Minibinder design against glutaredoxin

The target is a fungal glutaredoxin (saccharomyceta), possibly a single domain of the protein.

Target sequence: MAPKGPYKLVTVNTAPERAKRLVGRVVEELKDRYTIEHVANCETEEADQILSTARSLRPGIKTYAIPHGLQVERGPDAVVEHLLEKVPQLLES

Starting binder sequence: MSSKKVDKLFEIMKKLAEKLAKKNLSFNELAKILREELKRILGEDYKRKKRKYRMVAYAFAFNIKMKDIGYKQVRKFMKKLLQ

Predicted starting complex, target first:
């Protein structure tokens, strides 16, 4: 069975370079189910403006703001576990 | 802002964006450079509509990262946002 997609995904997190690696892990873990292009991981300041801009320019783009405290309190594996749950929900919505 | 002023701003920013697109820059690096150019061009007007001008920078940055948008859509976005 072919993966669903392709989907374009934009995420937001306070640690953009570290979050990029974590989203990359998520995309790889989901590759049998979904084809996902991770366009950018953006800064949390002005997240509403960044994500609104993406949606205006590319209707249907998938956007997700990663909860701020998750990585700080629970570490990077918790971010991956969270995204493994939430990204499929986002893509199927 | 008048339609003529939006078009002039668009052309200046498009020239910068075309130069930046030749570089392998992240979204955040692009947005920073584009915001600083807007700040330089607009001076005090930038401060008055800071949120909107930052969205203009984001639009050009996304256009560079996503090949399926195009500068025509960025211009349309700018007109809706700034007029």

Nothing here is measured in the lab, and every structure and every effect on binding is a computed prediction.

The first variant is R51D/I69Q. In the starting binder, Arg51 on helix 4 forms a salt bridge with target Asp48 and rests against Gln49, while Ile69, in a loop, contacts target Leu57. Here the pair is predicted to keep binding steady, and the starting design remains the current lead. Asp51 only grazes target Gln49, and Gln69 finds no lasting partner. Both sets of contacts go at no apparent cost, which suggests that these positions are peripheral.

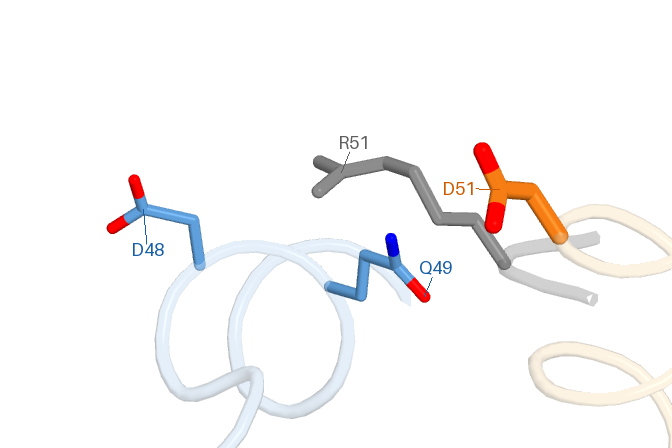
R51D beside target Asp48 and Gln49, with the old side chain in gray, the new one in orange and target residues in blue. These views use one predicted model apiece and draw its polar contacts as dashes; the text goes by what most predictions agree on, which may be fewer bonds.

A59K replaces a helix 4 alanine that just reaches target Thr53 and Leu57. The prediction is that it makes the binder bind worse, so it is dropped. Lys59 lies against both residues and hydrogen-bonds to target Ser56, while binder Arg51 loses its salt bridge and binder Phe77 loses touch with target Thr53. The added contacts may not repay the cost of holding a charged group beside a largely nonpolar patch.

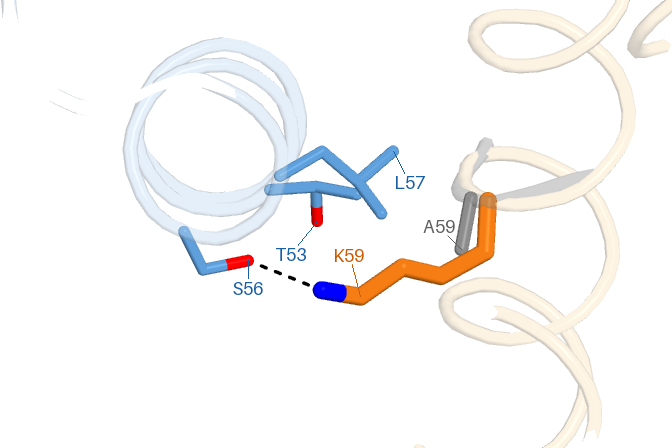
A59K with target Thr53, Ser56 and Leu57.

F62G removes a helix 4 ring that sits against target Val10, Ile50 and Ala54. The predicted effect is that binding gets much weaker, and the current lead stays. The binder can no longer be placed on the target with confidence. Phe62 probably serves as a hydrophobic anchor, and glycine both empties that space and tends to loosen a helix.

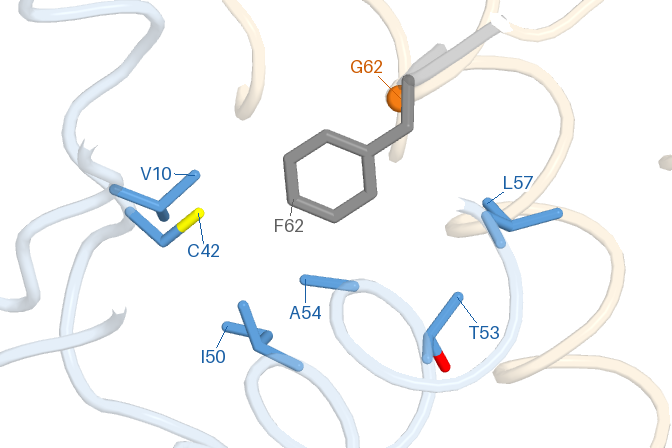
F62G among target Val10, Cys42, Ile50, Thr53, Ala54 and Leu57.

Y58L/F62Y alters that same phenylalanine along with binder Tyr58, one turn away, which hydrogen-bonds to target Glu46 and covers Gln49, Ile50 and Thr53. This variant is predicted to bind less tightly than the current lead and is set aside. Leu58 keeps the packing but cannot make the hydrogen bond. Tyr62 gives up target Val10, lies against Thr53, Ala54 and Leu57, and bonds to the Ile50 backbone. The lost bond at 58 or a hydroxyl that redirects the ring at 62 could each be responsible.

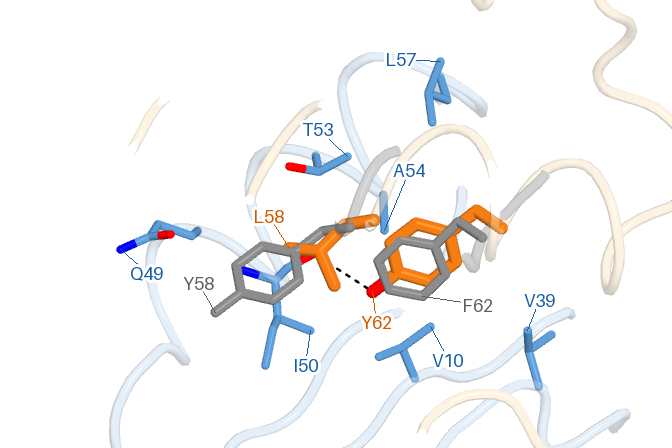
Y58L/F62Y with target Val10, Val39, Gln49, Ile50, Thr53, Ala54 and Leu57.

D68K reverses the charge of a binder loop residue that forms a salt bridge with target Arg58. The binder with D68K is predicted to underperform the current lead, and the aspartate stays. Lys68 hardly meets the arginine, and binder Arg51 also loses its salt bridge. With target Lys8 nearby as well, this patch is positive, so the lysine probably turns an attraction into a repulsion.

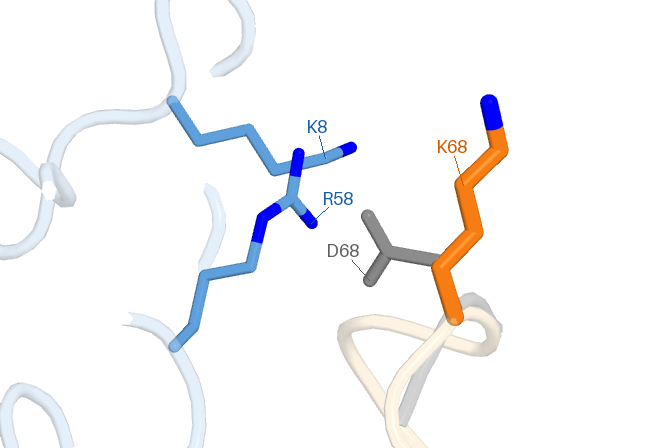
D68K near target Lys8 and Arg58.

A59L/F77L changes binder Ala59, in light contact with target Thr53 and Leu57, and Phe77 on helix 5, which lies against target Thr53, Ser56 and Leu57. Here the pair raises predicted binding, and the variant becomes the current lead. Leu59 settles against Thr53 and Leu57, while Leu77 keeps Ser56 and Leu57. Binder Phe62 gains target Val39, and binder Met66 gains target Ala54. The leucines may share this surface well, one growing as the other shrinks and neither bringing a charge, but their effects cannot be separated. The Arg51 salt bridge disappears here too, so it seems dispensable.

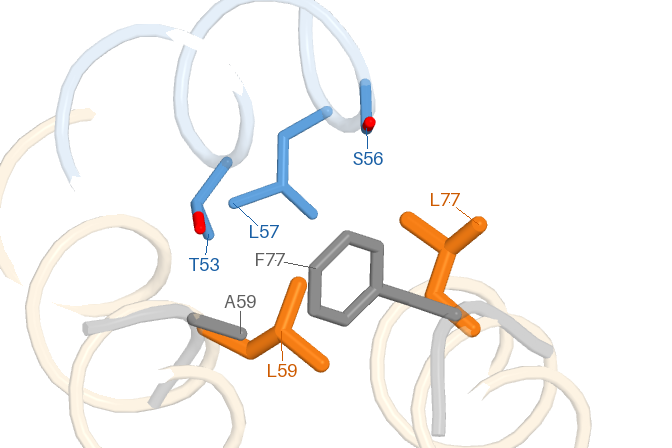
A59L/F77L with target Thr53, Ser56 and Leu57.

N28V/L77I changes binder Asn28 on helix 2, which hydrogen-bonds to the backbone of target Asn41, and the new Leu77, which touches target Ser56 and Leu57. The pair is predicted to make the binder bind much worse and is not kept. Ile77 holds the same contacts as leucine, but Val28 has no polar group to offer the backbone and instead touches target Pro16. The missing hydrogen bond is the more visible suspect, though a beta-branched residue may also sit poorly in helix 5.

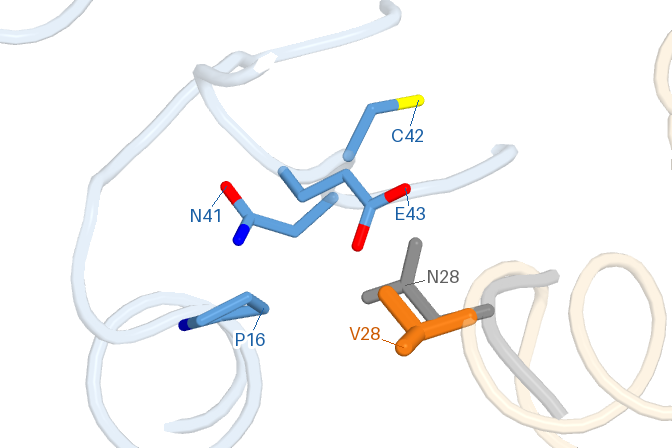
N28V with target Pro16, Asn41, Cys42 and Glu43.

N28K/K65W again replaces the asparagine bonded to the target Asn41 backbone, together with Lys65 on helix 4, which only brushes target Glu37 and Val39. The predicted effect is far weaker binding, so the current lead is unchanged. Lys28 forms a salt bridge with target Glu17 but comes close to the like charge of Lys20. Trp65 spreads over target Lys8, Glu37 and Val39. The whole binder shifts, and its Phe27 leaves target Ala40 and Cys42 for Val39. Either mutation could be drawing it out of a better fit.

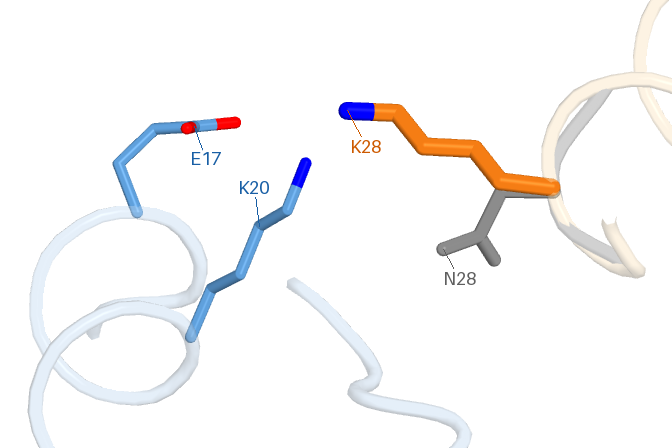
N28K with target Glu17 and Lys20, the old binder overlaid on the new pose.

V74K replaces a helix 5 valine that makes only slight contact with target Leu57. The variant is expected to bind much less tightly than the current lead and is discarded. Lys74 has no stable contact with the target, and binder Met66 loses target Val39. These small changes do not explain so large an effect. The valine may help hold the binder's own helices together.

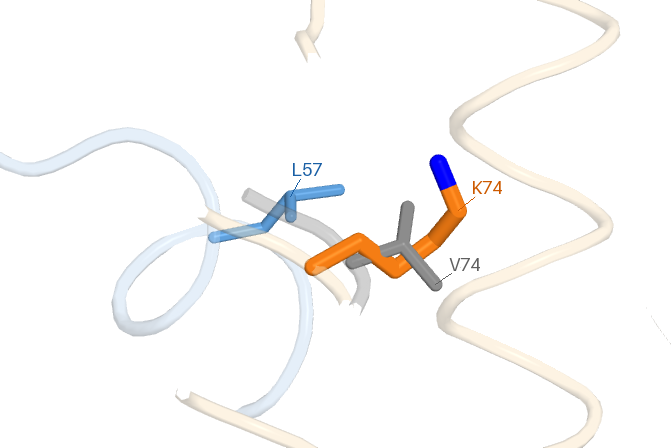
V74K near target Leu57, the old binder overlaid on the new pose.

F27W enlarges a helix 2 ring that rests on target Ala40, Cys42 and Ile50. The binder with F27W is predicted to outbind the current lead and takes its place, with Leu59 and Leu77 carried along. Trp27 touches the same residues, and its broader ring probably covers them more fully. Binder Asn28 now meets target Cys42, binder Phe62 trades target Val39 for Cys42, and binder Arg35 gains a salt bridge to target Glu43. As the only mutation in this variant, F27W accounts for the gain, perhaps partly through these neighbours.

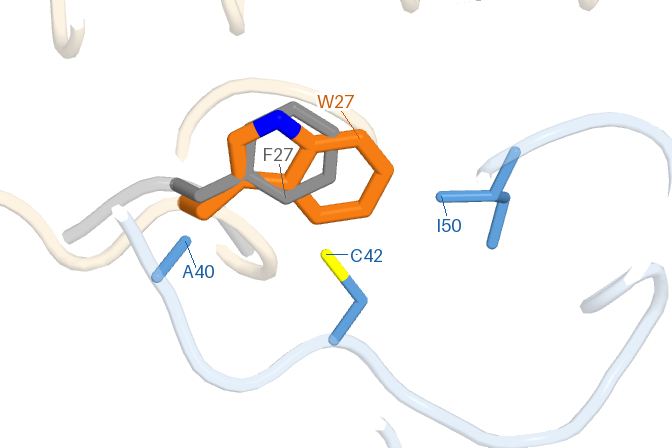
F27W with target Ala40, Cys42 and Ile50.

Y58L/M66V changes two helix 4 residues: Tyr58, with its hydrogen bond to target Glu46 and its packing on Gln49, Ile50 and Thr53, and Met66, which spans target Val39, Ala54, Arg58 and Ile61. Here predicted binding falls sharply, and neither mutation is kept. Leu58 retains only target Ile50, and Val66 only Arg58 and Ile61. On helix 2, binder Asn28 loses its bond to target Asn41, and binder Arg35 loses its salt bridge. Shortening both side chains seems to loosen the interface well beyond the mutated sites.

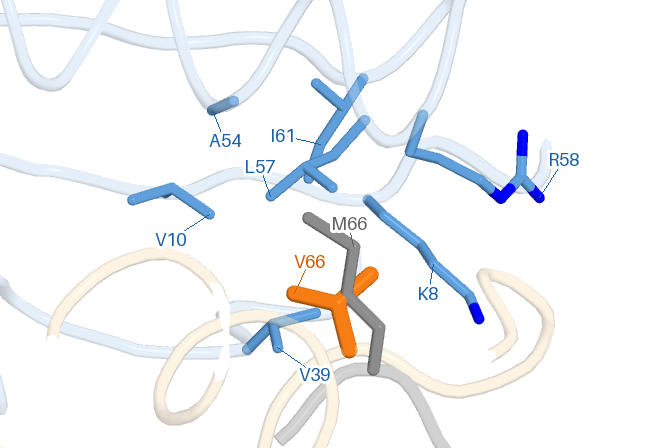
M66V among target Lys8, Val10, Val39, Ala54, Leu57, Arg58 and Ile61.

Y58I/L77V puts beta-branched residues in place of binder Tyr58, the partner of target Glu46, and binder Leu77, which lies on target Ser56 and Leu57. The pair is expected to make the binder bind worse, and the current lead holds. Ile58 still contacts target Gln49, Ile50 and Thr53 but offers Glu46 no hydrogen bond, and the shorter Val77 scarcely reaches Leu57. Every variant lacking Tyr58 fares worse, which points to a role for its hydroxyl, although each also carries a second mutation.

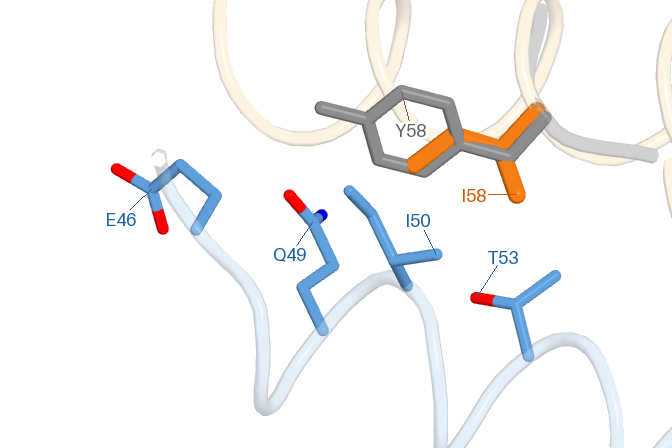
Y58I with target Glu46, Gln49, Ile50 and Thr53.

F62A trims the binder ring that now contacts target Val10, Cys42, Ile50 and Ala54. The computed effect is that binding gets far weaker, so Phe62 stays. As with glycine, no reliable bound arrangement emerges. Alanine suits a helix well, so the common cause is probably the loss of the large hydrophobic side chain and not backbone flexibility.

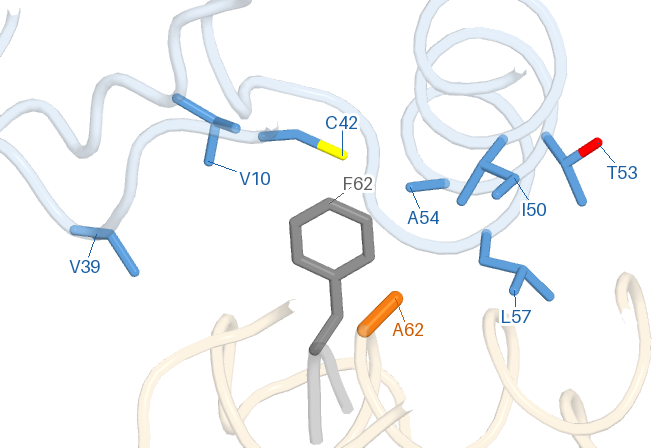
F62A among target Val10, Val39, Cys42, Ile50, Thr53, Ala54 and Leu57.

N28L/L77F replaces binder Asn28, which in the current lead hydrogen-bonds to the backbone of target Asn41 and Glu43 and touches Cys42. It also returns Leu77, beside target Ser56 and Leu57, to phenylalanine. The variant is predicted to bind much less tightly than the current lead and is not adopted. Phe77 keeps both contacts, while Leu28 touches target Pro16 and Glu43 without any hydrogen bond. Binder Asp68 also loses a salt bridge that it makes with target Lys8 in the current lead. Leucine is close to asparagine in size, so the missing amide is a plausible cause, though position 28 is never changed alone.

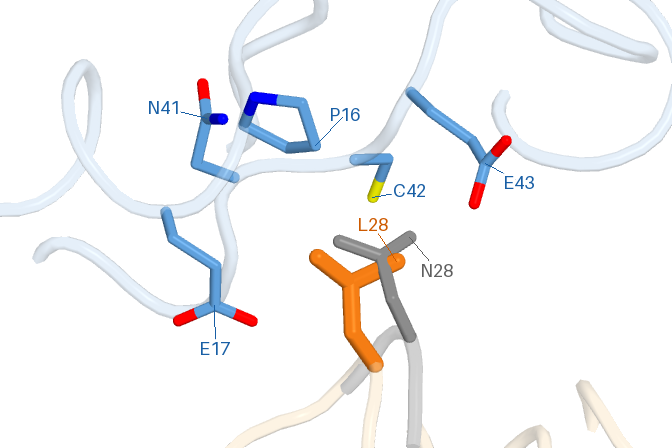
N28L with target Pro16, Glu17, Asn41, Cys42 and Glu43.

M66L swaps the binder methionine lying across target Val39, Ala54, Arg58 and Ile61. The binder with M66L is predicted to roughly match the current lead, which keeps Met66. Leu66 holds all of these contacts except Ala54. Binder Ile69 picks up target Arg58, and binder Asp68 loses target Lys8. A nonpolar side chain of similar bulk appears to be enough here.

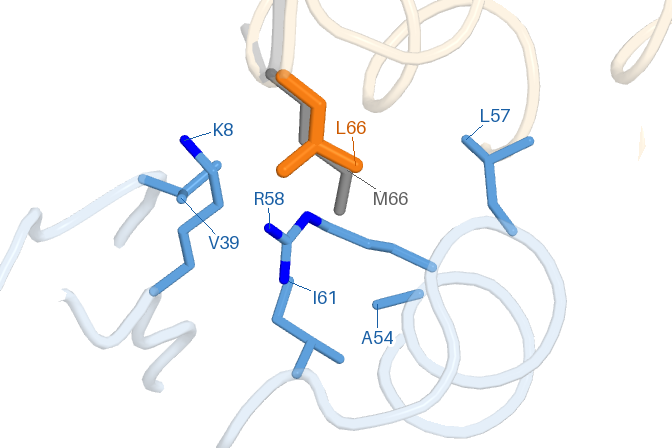
M66L with target Lys8, Val39, Ala54, Leu57, Arg58 and Ile61.

M55N replaces a helix 4 methionine that leans on target Gln49. Here predicted binding stays about the same, and the mutation is not carried forward. Asn55 still touches Gln49 and adds hydrogen bonds to it and to target Thr53. Such bonds probably just replace ones made with water, leaving little net gain.

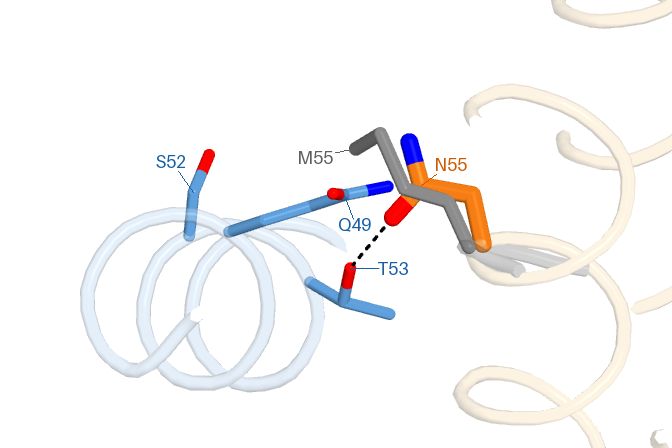
M55N with target Gln49, Ser52 and Thr53.

The best design overall is F27W/A59L/F77L. Its interface is modelled with confidence, and it is predicted to bind far better than the starting design.

Final binder sequence: MSSKKVDKLFEIMKKLAEKLAKKNLSWNELAKILREELKRILGEDYKRKKRKYRMVAYLFAFNIKMKDIGYKQVRKLMKKLLQ

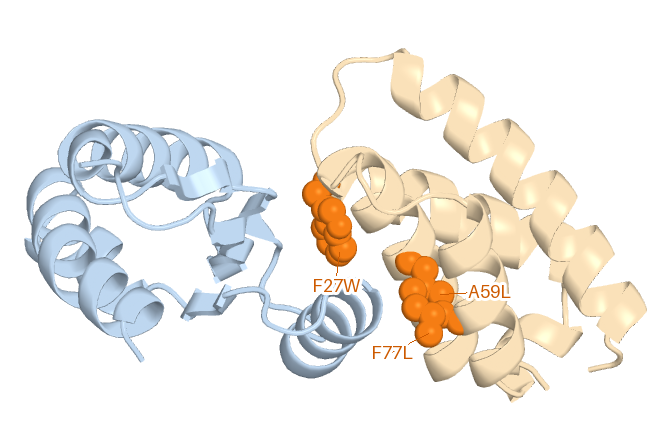
The whole final complex, with the target in pale blue, the binder in pale orange and the side chains changed by F27W/A59L/F77L as orange spheres.

The predictions favor a binder that covers the target's hydrophobic surface with large nonpolar side chains. Binder Phe62 is the clearest anchor, against target Val10, Cys42, Ile50 and Ala54, and at binder position 27 tryptophan is preferred to phenylalanine over target Ala40, Cys42 and Ile50. Leucines at binder positions 59 and 77 together suit the surface around target Thr53, Ser56 and Leu57. Position 66 accepts methionine or leucine against target Val39, Arg58 and Ile61.

Around this core, the predictions favor keeping binder Asp68 opposite target Lys8 and Arg58. They also favor binder Asn28 on the target backbone at Asn41 and Glu43, and binder Tyr58 reaching target Glu46, though the evidence for both comes only from paired mutations. Binder positions 51, 55 and 69 appear tolerant. The changes to avoid are a small residue at 62, lysine at 59, 68 or 74, and probably any replacement at 28 or 58 that gives up those hydrogen bonds.